# Fitting a minibinder to a membrane protein's helices

How does a small, highly charged protein grip a surface made largely of greasy helices? It has to cover leucines and aromatic rings while accommodating the polar groups among them. That was the problem posed by peroxisomal membrane protein 2 from Microctonus.

Target sequence: MSLSKPSQILFDLLAAYMTNLYSNPVKTRAITSLITAAFGNFVAQRITEANKINQDSLIAFGLFGLLFGGPVPYFFYKYIHLFVKNRLGILAVERIVYTPLFEALSLYMLPRLEGKSHQHSCKNLHNRYRSILLTNWKYLTLMQFINMYYIPPILKVLVSNIIGLMWTIYLAKVHIQDEINQN

Starting binder, a three-helix design of 68 residues: DDYMDLEDENEYIKEKYKYISDEELEKLKEKAQKAIDNGDWDKALPLGIQVVSILTAIRLLKIDAAKQ

Folding the sequences together gives this model.
């Protein structure tokens, strides 16, 4: 009775999510990444005013989130602490090594999951890699630094999810505009 | 993505709040709600984080008890 009904619902939902995150992290991050990637793709399609929702693109982004977007970063951060001891070092490895590899994976795998050929995926990677990587470094490095140093531990994964959503919307927007331009 | 060690956070939060009484939790909820109602976000945000942390710890402890 001490909380209003909206506050009670919000606190219970947040607690339920955090409970699942702590007790089953891989599954929770995979499902969260599926939802955020699919939602980010949907938002990007609405922003670009696509004539119809492209279901293949939506499913491809969701599958990428489920298979790679959630599990891969989870295992990277879990094991990087064995090799790098300070926060700035972890950020550097994430920005210089992990992010280039992960963005290359995304640019190749998203068209493949959409059903496009190997040649199309290689062309997409070749044409977009430099631009996407430079944009990621320019905007997300500061956000990751702030999350690492200033965000309370219980919230760091939630803030990371928000940063990931913002990036996914941008990536989907670029992906959709490439499809429009090639037609 | 910046990930803390979730296994360590799991154990830390359970240990920090394992003896919290129902009365202390309700008192913190009242303080959080008052700060929200007054628009005092300097107080509301830390109190809200604390309430969510306690609720999470209670749920995790129930899960551990069910596994025995």
């Amino acid at each position: 009775m001490s909380l209003s009904k909206p506050s009670q619902i919000l606190f219970d939902l947040l607690a339920a999510y955090m409970t699942n995150l702590y007790s089953n992290p891989v599954k929770t991050r995979a499902i969260t990444s599926l939802i955020t990637a699919a939602f980010g793709n949907f938002v990007a399609q609405r922003i670009t005013e696509a004539n119809k929702i492209n279901q293949d693109s939506l499913i491809a982004f969701g599958l990428f989130g489920l298979l790679f977007g959630g599990p891969v970063p989870y295992f990277f951060y879990k094991y990087i602490h064995l090799f790098v001891k300070n926060r700035l070092g972890i950020l550097a490895v994430e920005r210089i090594v992990y992010t280039p590899l992960f963005e290359a994976l995304s640019l190749y795998m998203l068209p493949r999951l959409e059903g496009k050929s190997h040649q199309h995926s290689c062309k997409n990677l070749h044409n977009r890699y430099r631009s996407i990587l430079l944009t990621n470094w320019k905007y997300l490095t500061l956000m990751q630094f702030i999350n690492m140093y200033y965000i309370p531990p219980i919230l760091k994964v939630l803030v990371s999810n928000i940063i990931g959503l913002m990036w996914t919307i941008y990536l989907a927007k670029v992906h959709i505009q490439d499809e429009i331009n090639q037609n | 993505d910046d990930y803390m060690d979730l296994e360590d956070e799991n154990e830390y939060i359970k240990e920090k709040y394992k003896y919290i009484s129902d009365e202390e939790l309700e008192k913190l909820k009242e303080k959080a709600q008052k700060a929200i109602d007054n628009g005092d976000w300097d107080k509301a945000l830390p109190l809200g984080i604390q309430v969510v942390s306690i609720l999470t710890a209670i749920r995790l402890l129930k899960i551990d008890a069910a596994k025995q």

Every structure here was predicted, and every effect was computed at the modelled interface rather than measured.

## 1. K29→Y

Binder K29, in helix 2, rested against target L3. With tyrosine there, the candidate came out behind the starting design in the prediction. The ring reached target F11 as well as L3, but binder E30 lost target S2, and binder Q33 lost a hydrogen bond and packing with target S4. The extra bulk may have disturbed its neighbours.

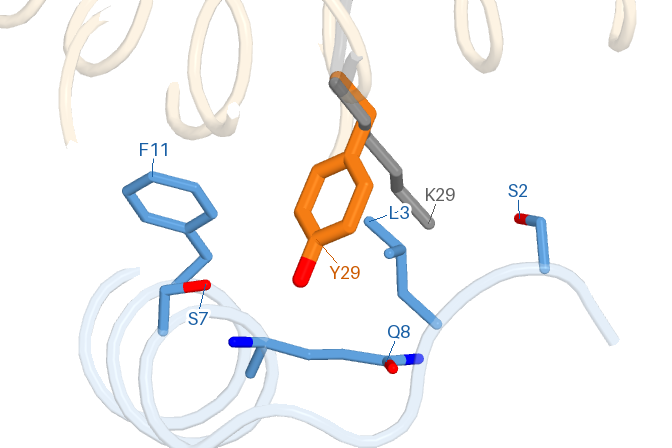
K29→Y beside target L3 and F11, with the old side chain gray, the new one orange and target residues blue. Each close-up shows one of several predicted models, with close polar atoms joined by dashes; the discussion ignores those that don't recur across predictions.

## 2. L25→F

Binder L25, also in helix 2, had no lasting contact with the target. The predicted effect of phenylalanine was positive, making this the best design so far. The ring made no contact either, yet binder M4, D5 and E9 picked up target H81, K156 and P153, respectively, while several contacts with target Y22 disappeared. Repacking within the binder may have repositioned its first helix.

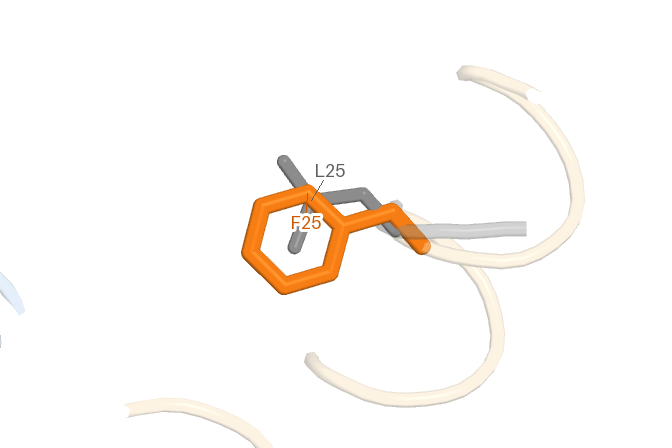
L25→F, with no target residue near enough to draw.

## 3. L55→A and R59→L

In helix 3, binder L55 lay against target F11 and A15. Binder R59 stretched across target A15, A16 and T19 and hydrogen-bonded to the backbone of target D12. Computed binding went down sharply, and the candidate could no longer be placed reliably on the target. Shortening both side chains probably removed important packing, though their shares could not be separated.

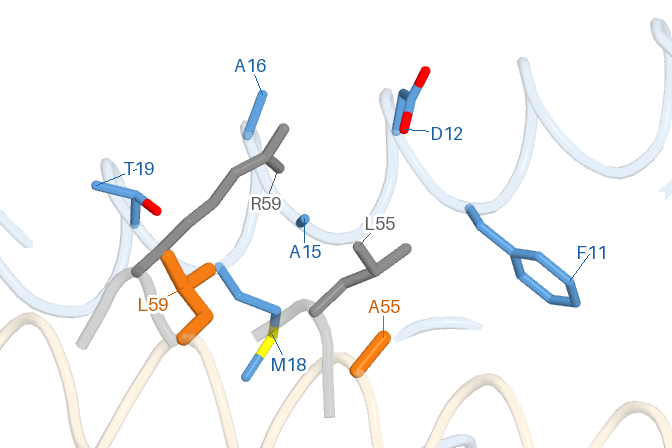
L55→A and R59→L near target F11, D12, A15, A16 and T19.

## 4. D2→N and K14→M

Binder D2, in the opening loop, had no persistent partner, while binder K14 in helix 1 hydrogen-bonded to target Y22. The pair was predicted to destabilize the complex severely. Asparagine only grazed target Y77, methionine found no partner, and binder D5 lost its salt bridge to target K156. Methionine cannot replace lysine's hydrogen bond, which plausibly contributed.

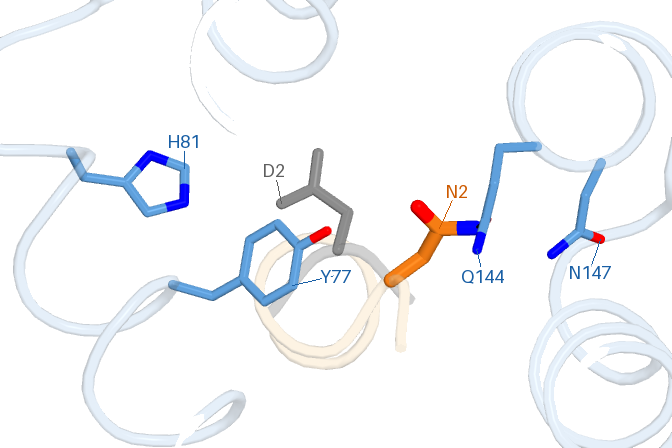
D2→N near target Y77 and H81.

## 5. E9→R and I63→K

Binder E9 in helix 1 touched target P153, and binder I63 in helix 3 leaned on target Y22. This candidate fell far behind in the prediction. The binder shifted: arginine settled on target Y22, while lysine met target T19 and hydrogen-bonded to S23. Those gains apparently could not offset the opening loop's lost contacts with target Y74, H81 and K156.

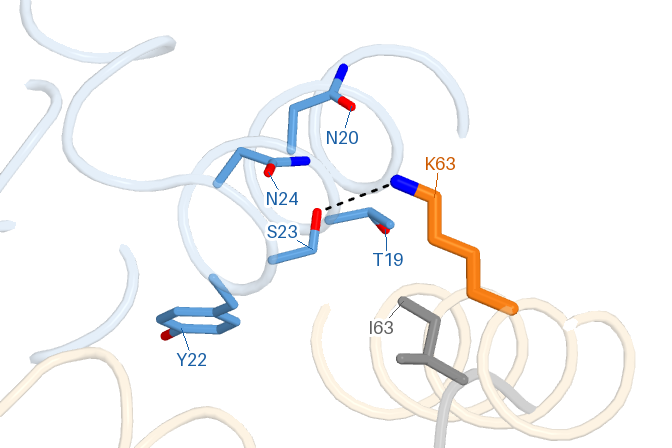
I63→K near target T19, Y22 and S23.

## 6. I49→T

Binder I49, in helix 3, nestled against target P152 and L155. Threonine was expected to reduce affinity. It merely brushed those residues and target I154, and the opening loop again lost contacts. A smaller, more polar side chain seemed a poor match for this hydrophobic patch.

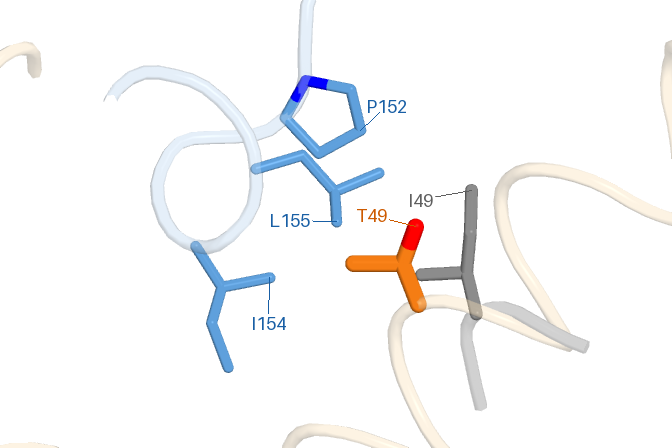
I49→T beside target P152, I154 and L155.

## 7. N10→F

Binder N10, in helix 1, made only glancing contact with target Y22. Computed binding went up with phenylalanine, and this became the best design so far. The ring packed against target M18, L21 and Y22, probably covering nonpolar surface that the small amide had left open.

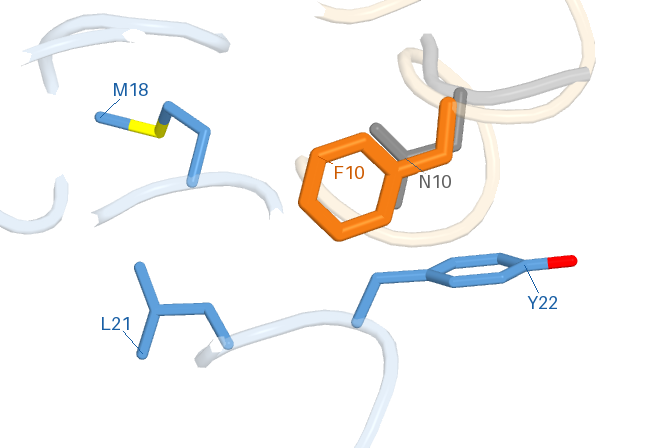
N10→F beside target M18, L21 and Y22.

## 8. Q33→E and A66→E

Binder Q33 in helix 2 packed against target L3 and S4 and hydrogen-bonded to S4 and S7; binder A66 in helix 3 had no regular partner. The predicted effect was neutral, so neither substitution was kept. E33 preserved the same contacts, presumably because glutamate also accepts hydrogen bonds from serine, and E66 remained unengaged.

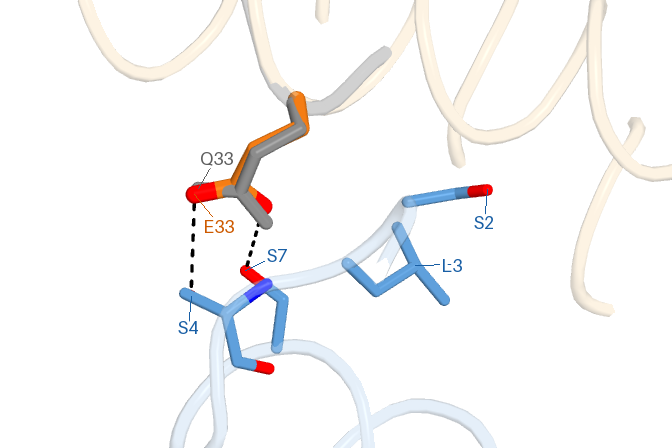
Q33→E near target L3, S4 and S7.

## 9. L55→I

Binder L55 now touched only target F11. Isoleucine came out level in the prediction and was not adopted. It retained F11 and added target A15, suggesting that either hydrophobic isomer could fill this space.

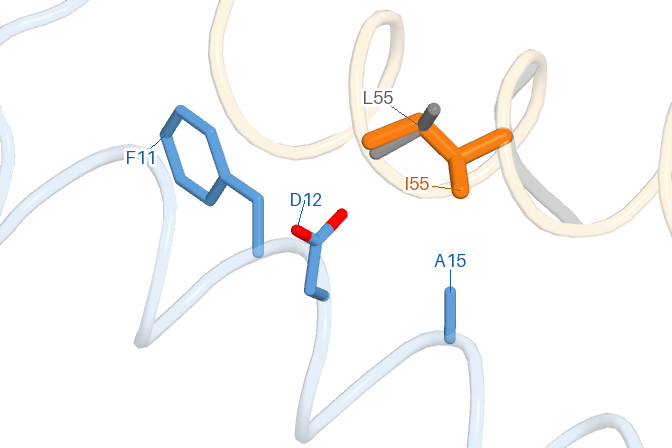
L55→I beside target F11 and A15.

## 10. K31→Q

Binder K31, in helix 2, made no sustained contact with the target. Computed binding hardly moved, and lysine stayed. Glutamine found no partner either, as might be expected of a polar exchange outside the interface.

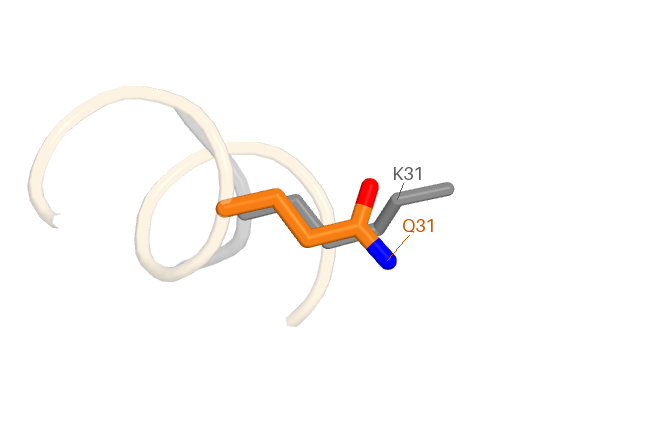
K31→Q, with no target residue within drawing range.

## 11. D2→L and K29→E

By now, binder D2 formed a salt bridge with target R29 and touched V157, while binder K29 still lay on target L3. The substitutions were predicted to destabilize the complex. The binder moved, bringing its new leucine to target T32 and N161, although the glutamate kept target L3. Losing the salt bridge, along with another between binder D5 and target R87, may have been costly, but neither substitution was tested alone.

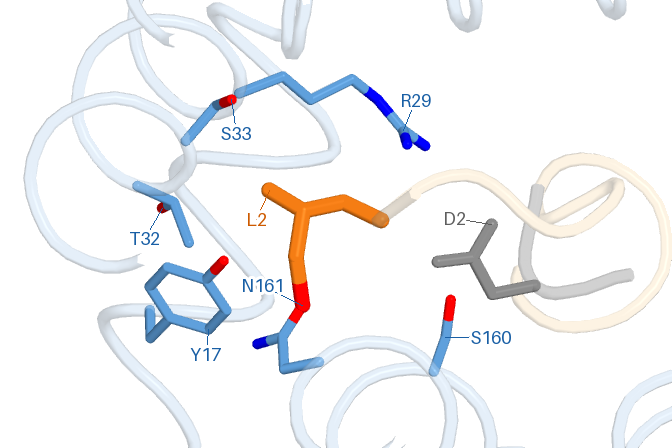
D2→L near target R29, T32 and N161, with the old binder laid onto the new pose.

## 12. D5→S and E30→T

Binder D5, in the opening loop, formed salt bridges with target R87 and K156, and binder E30 in helix 2 touched target S2. Together the substitutions were expected to enhance affinity, and both entered the best design so far. Serine only skimmed target H81, and threonine scarcely reached target S2. However, binder D1 and Y3 gained backbone-to-backbone hydrogen bonds with target R87 and K85, respectively, and Y3 packed against target H81. This reseating of the loop may have outweighed the lost salt bridges, including that of binder D2.

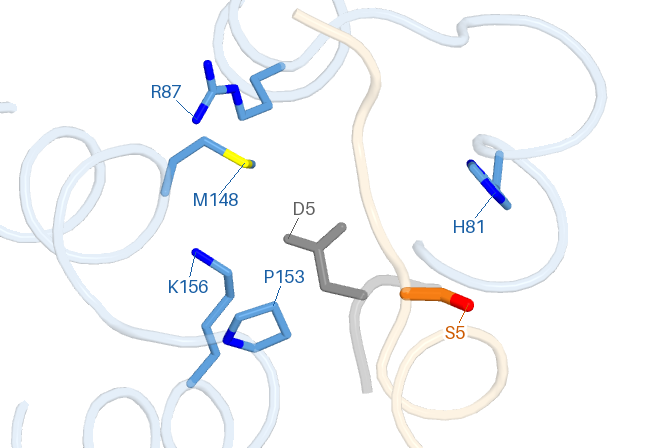
D5→S near target H81, R87 and K156.

## 13. F10→L and L60→E

Binder F10 covered target M18, L21 and Y22, while binder L60 in helix 3 lay against target T19 and Y22. The predicted effect was strongly negative. Each replacement kept only Y22, and binder K14 and I63 lost their hold on that tyrosine. Less hydrophobic coverage and a charge beside the ring were both plausible causes.

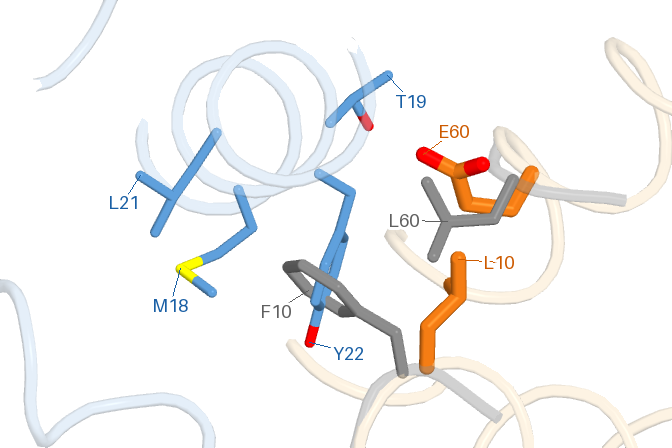
F10→L and L60→E around target M18, T19, L21 and Y22.

## 14. E26→Y and R59→N

Binder E26 in helix 2 hydrogen-bonded to target S2, and binder R59 spanned target A15, A16 and T19. The candidate was predicted to bind about equally well and was set aside. Tyrosine packed against S2, asparagine hydrogen-bonded to T19, and binder L55 regained target A15. The exchanges may have balanced out; arginine was evidently dispensable in this combination.

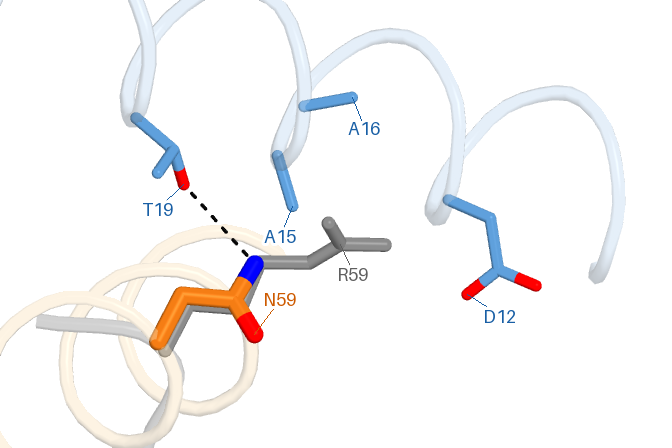
R59→N near target A15, A16 and T19.

## 15. M4→E and F10→Y

Binder M4, in the opening loop, rested on target P153, and binder F10 still covered target M18, L21 and Y22. Computed binding dropped steeply. Glutamate left P153 and just grazed target H81, while tyrosine hydrogen-bonded to the backbone of M18 but lost L21. The loop's backbone bonds to target K85 and R87 also vanished. Added polarity at either hydrophobic contact could have been responsible.

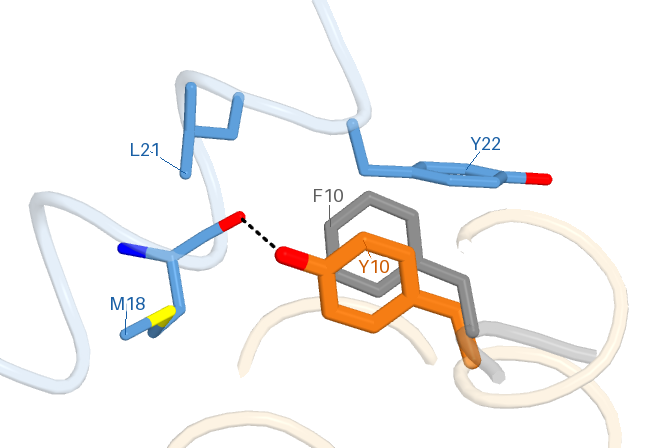
F10→Y beside target M18, L21 and Y22.

## What this target wants

The best design overall was candidate 12, carrying L25→F, N10→F, D5→S and E30→T. It came out far ahead of the start, with a confidently predicted interface.

Final sequence: DDYMSLEDEFEYIKEKYKYISDEEFEKLKTKAQKAIDNGDWDKALPLGIQVVSILTAIRLLKIDAAKQ

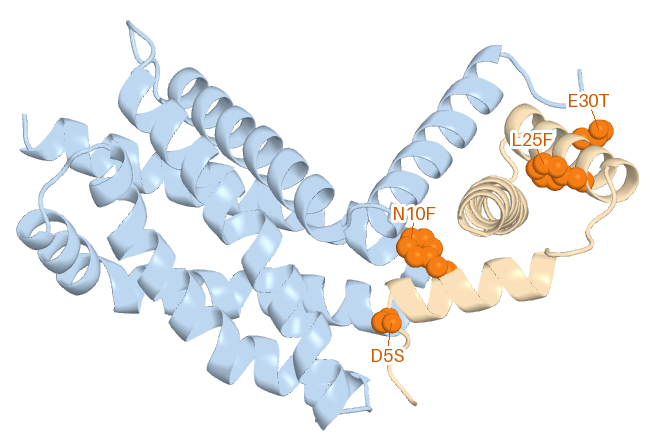
The final complex, target pale blue and binder pale orange, with side chains that differ from the start as orange spheres.

The predictions favored hydrophobic coverage of target M18, L21 and Y22, with phenylalanine at binder position 10. Binder L60 and I63 flanked that tyrosine, and binder K14 and D64 supplied hydrogen bonds to it. Helix 3 also offered V51, V52 and leucine or isoleucine at 55 to target F11, and I49 to target L155.

At the edges, the favored design used a glutamine at binder position 33, where glutamate also fitted, for target S4 and S7. Its opening loop bonded to the backbone of target K85 and R87, with binder Y3 and M4 providing packing. Phenylalanine at binder position 25 appeared to help indirectly.

The predictions argued against tyrosine at binder position 29 and threonine at 49. On the less certain evidence of paired substitutions, they also discouraged shortening 55 and 59 together, removing the lysine at 14, or placing charges at 4, 60 or 63.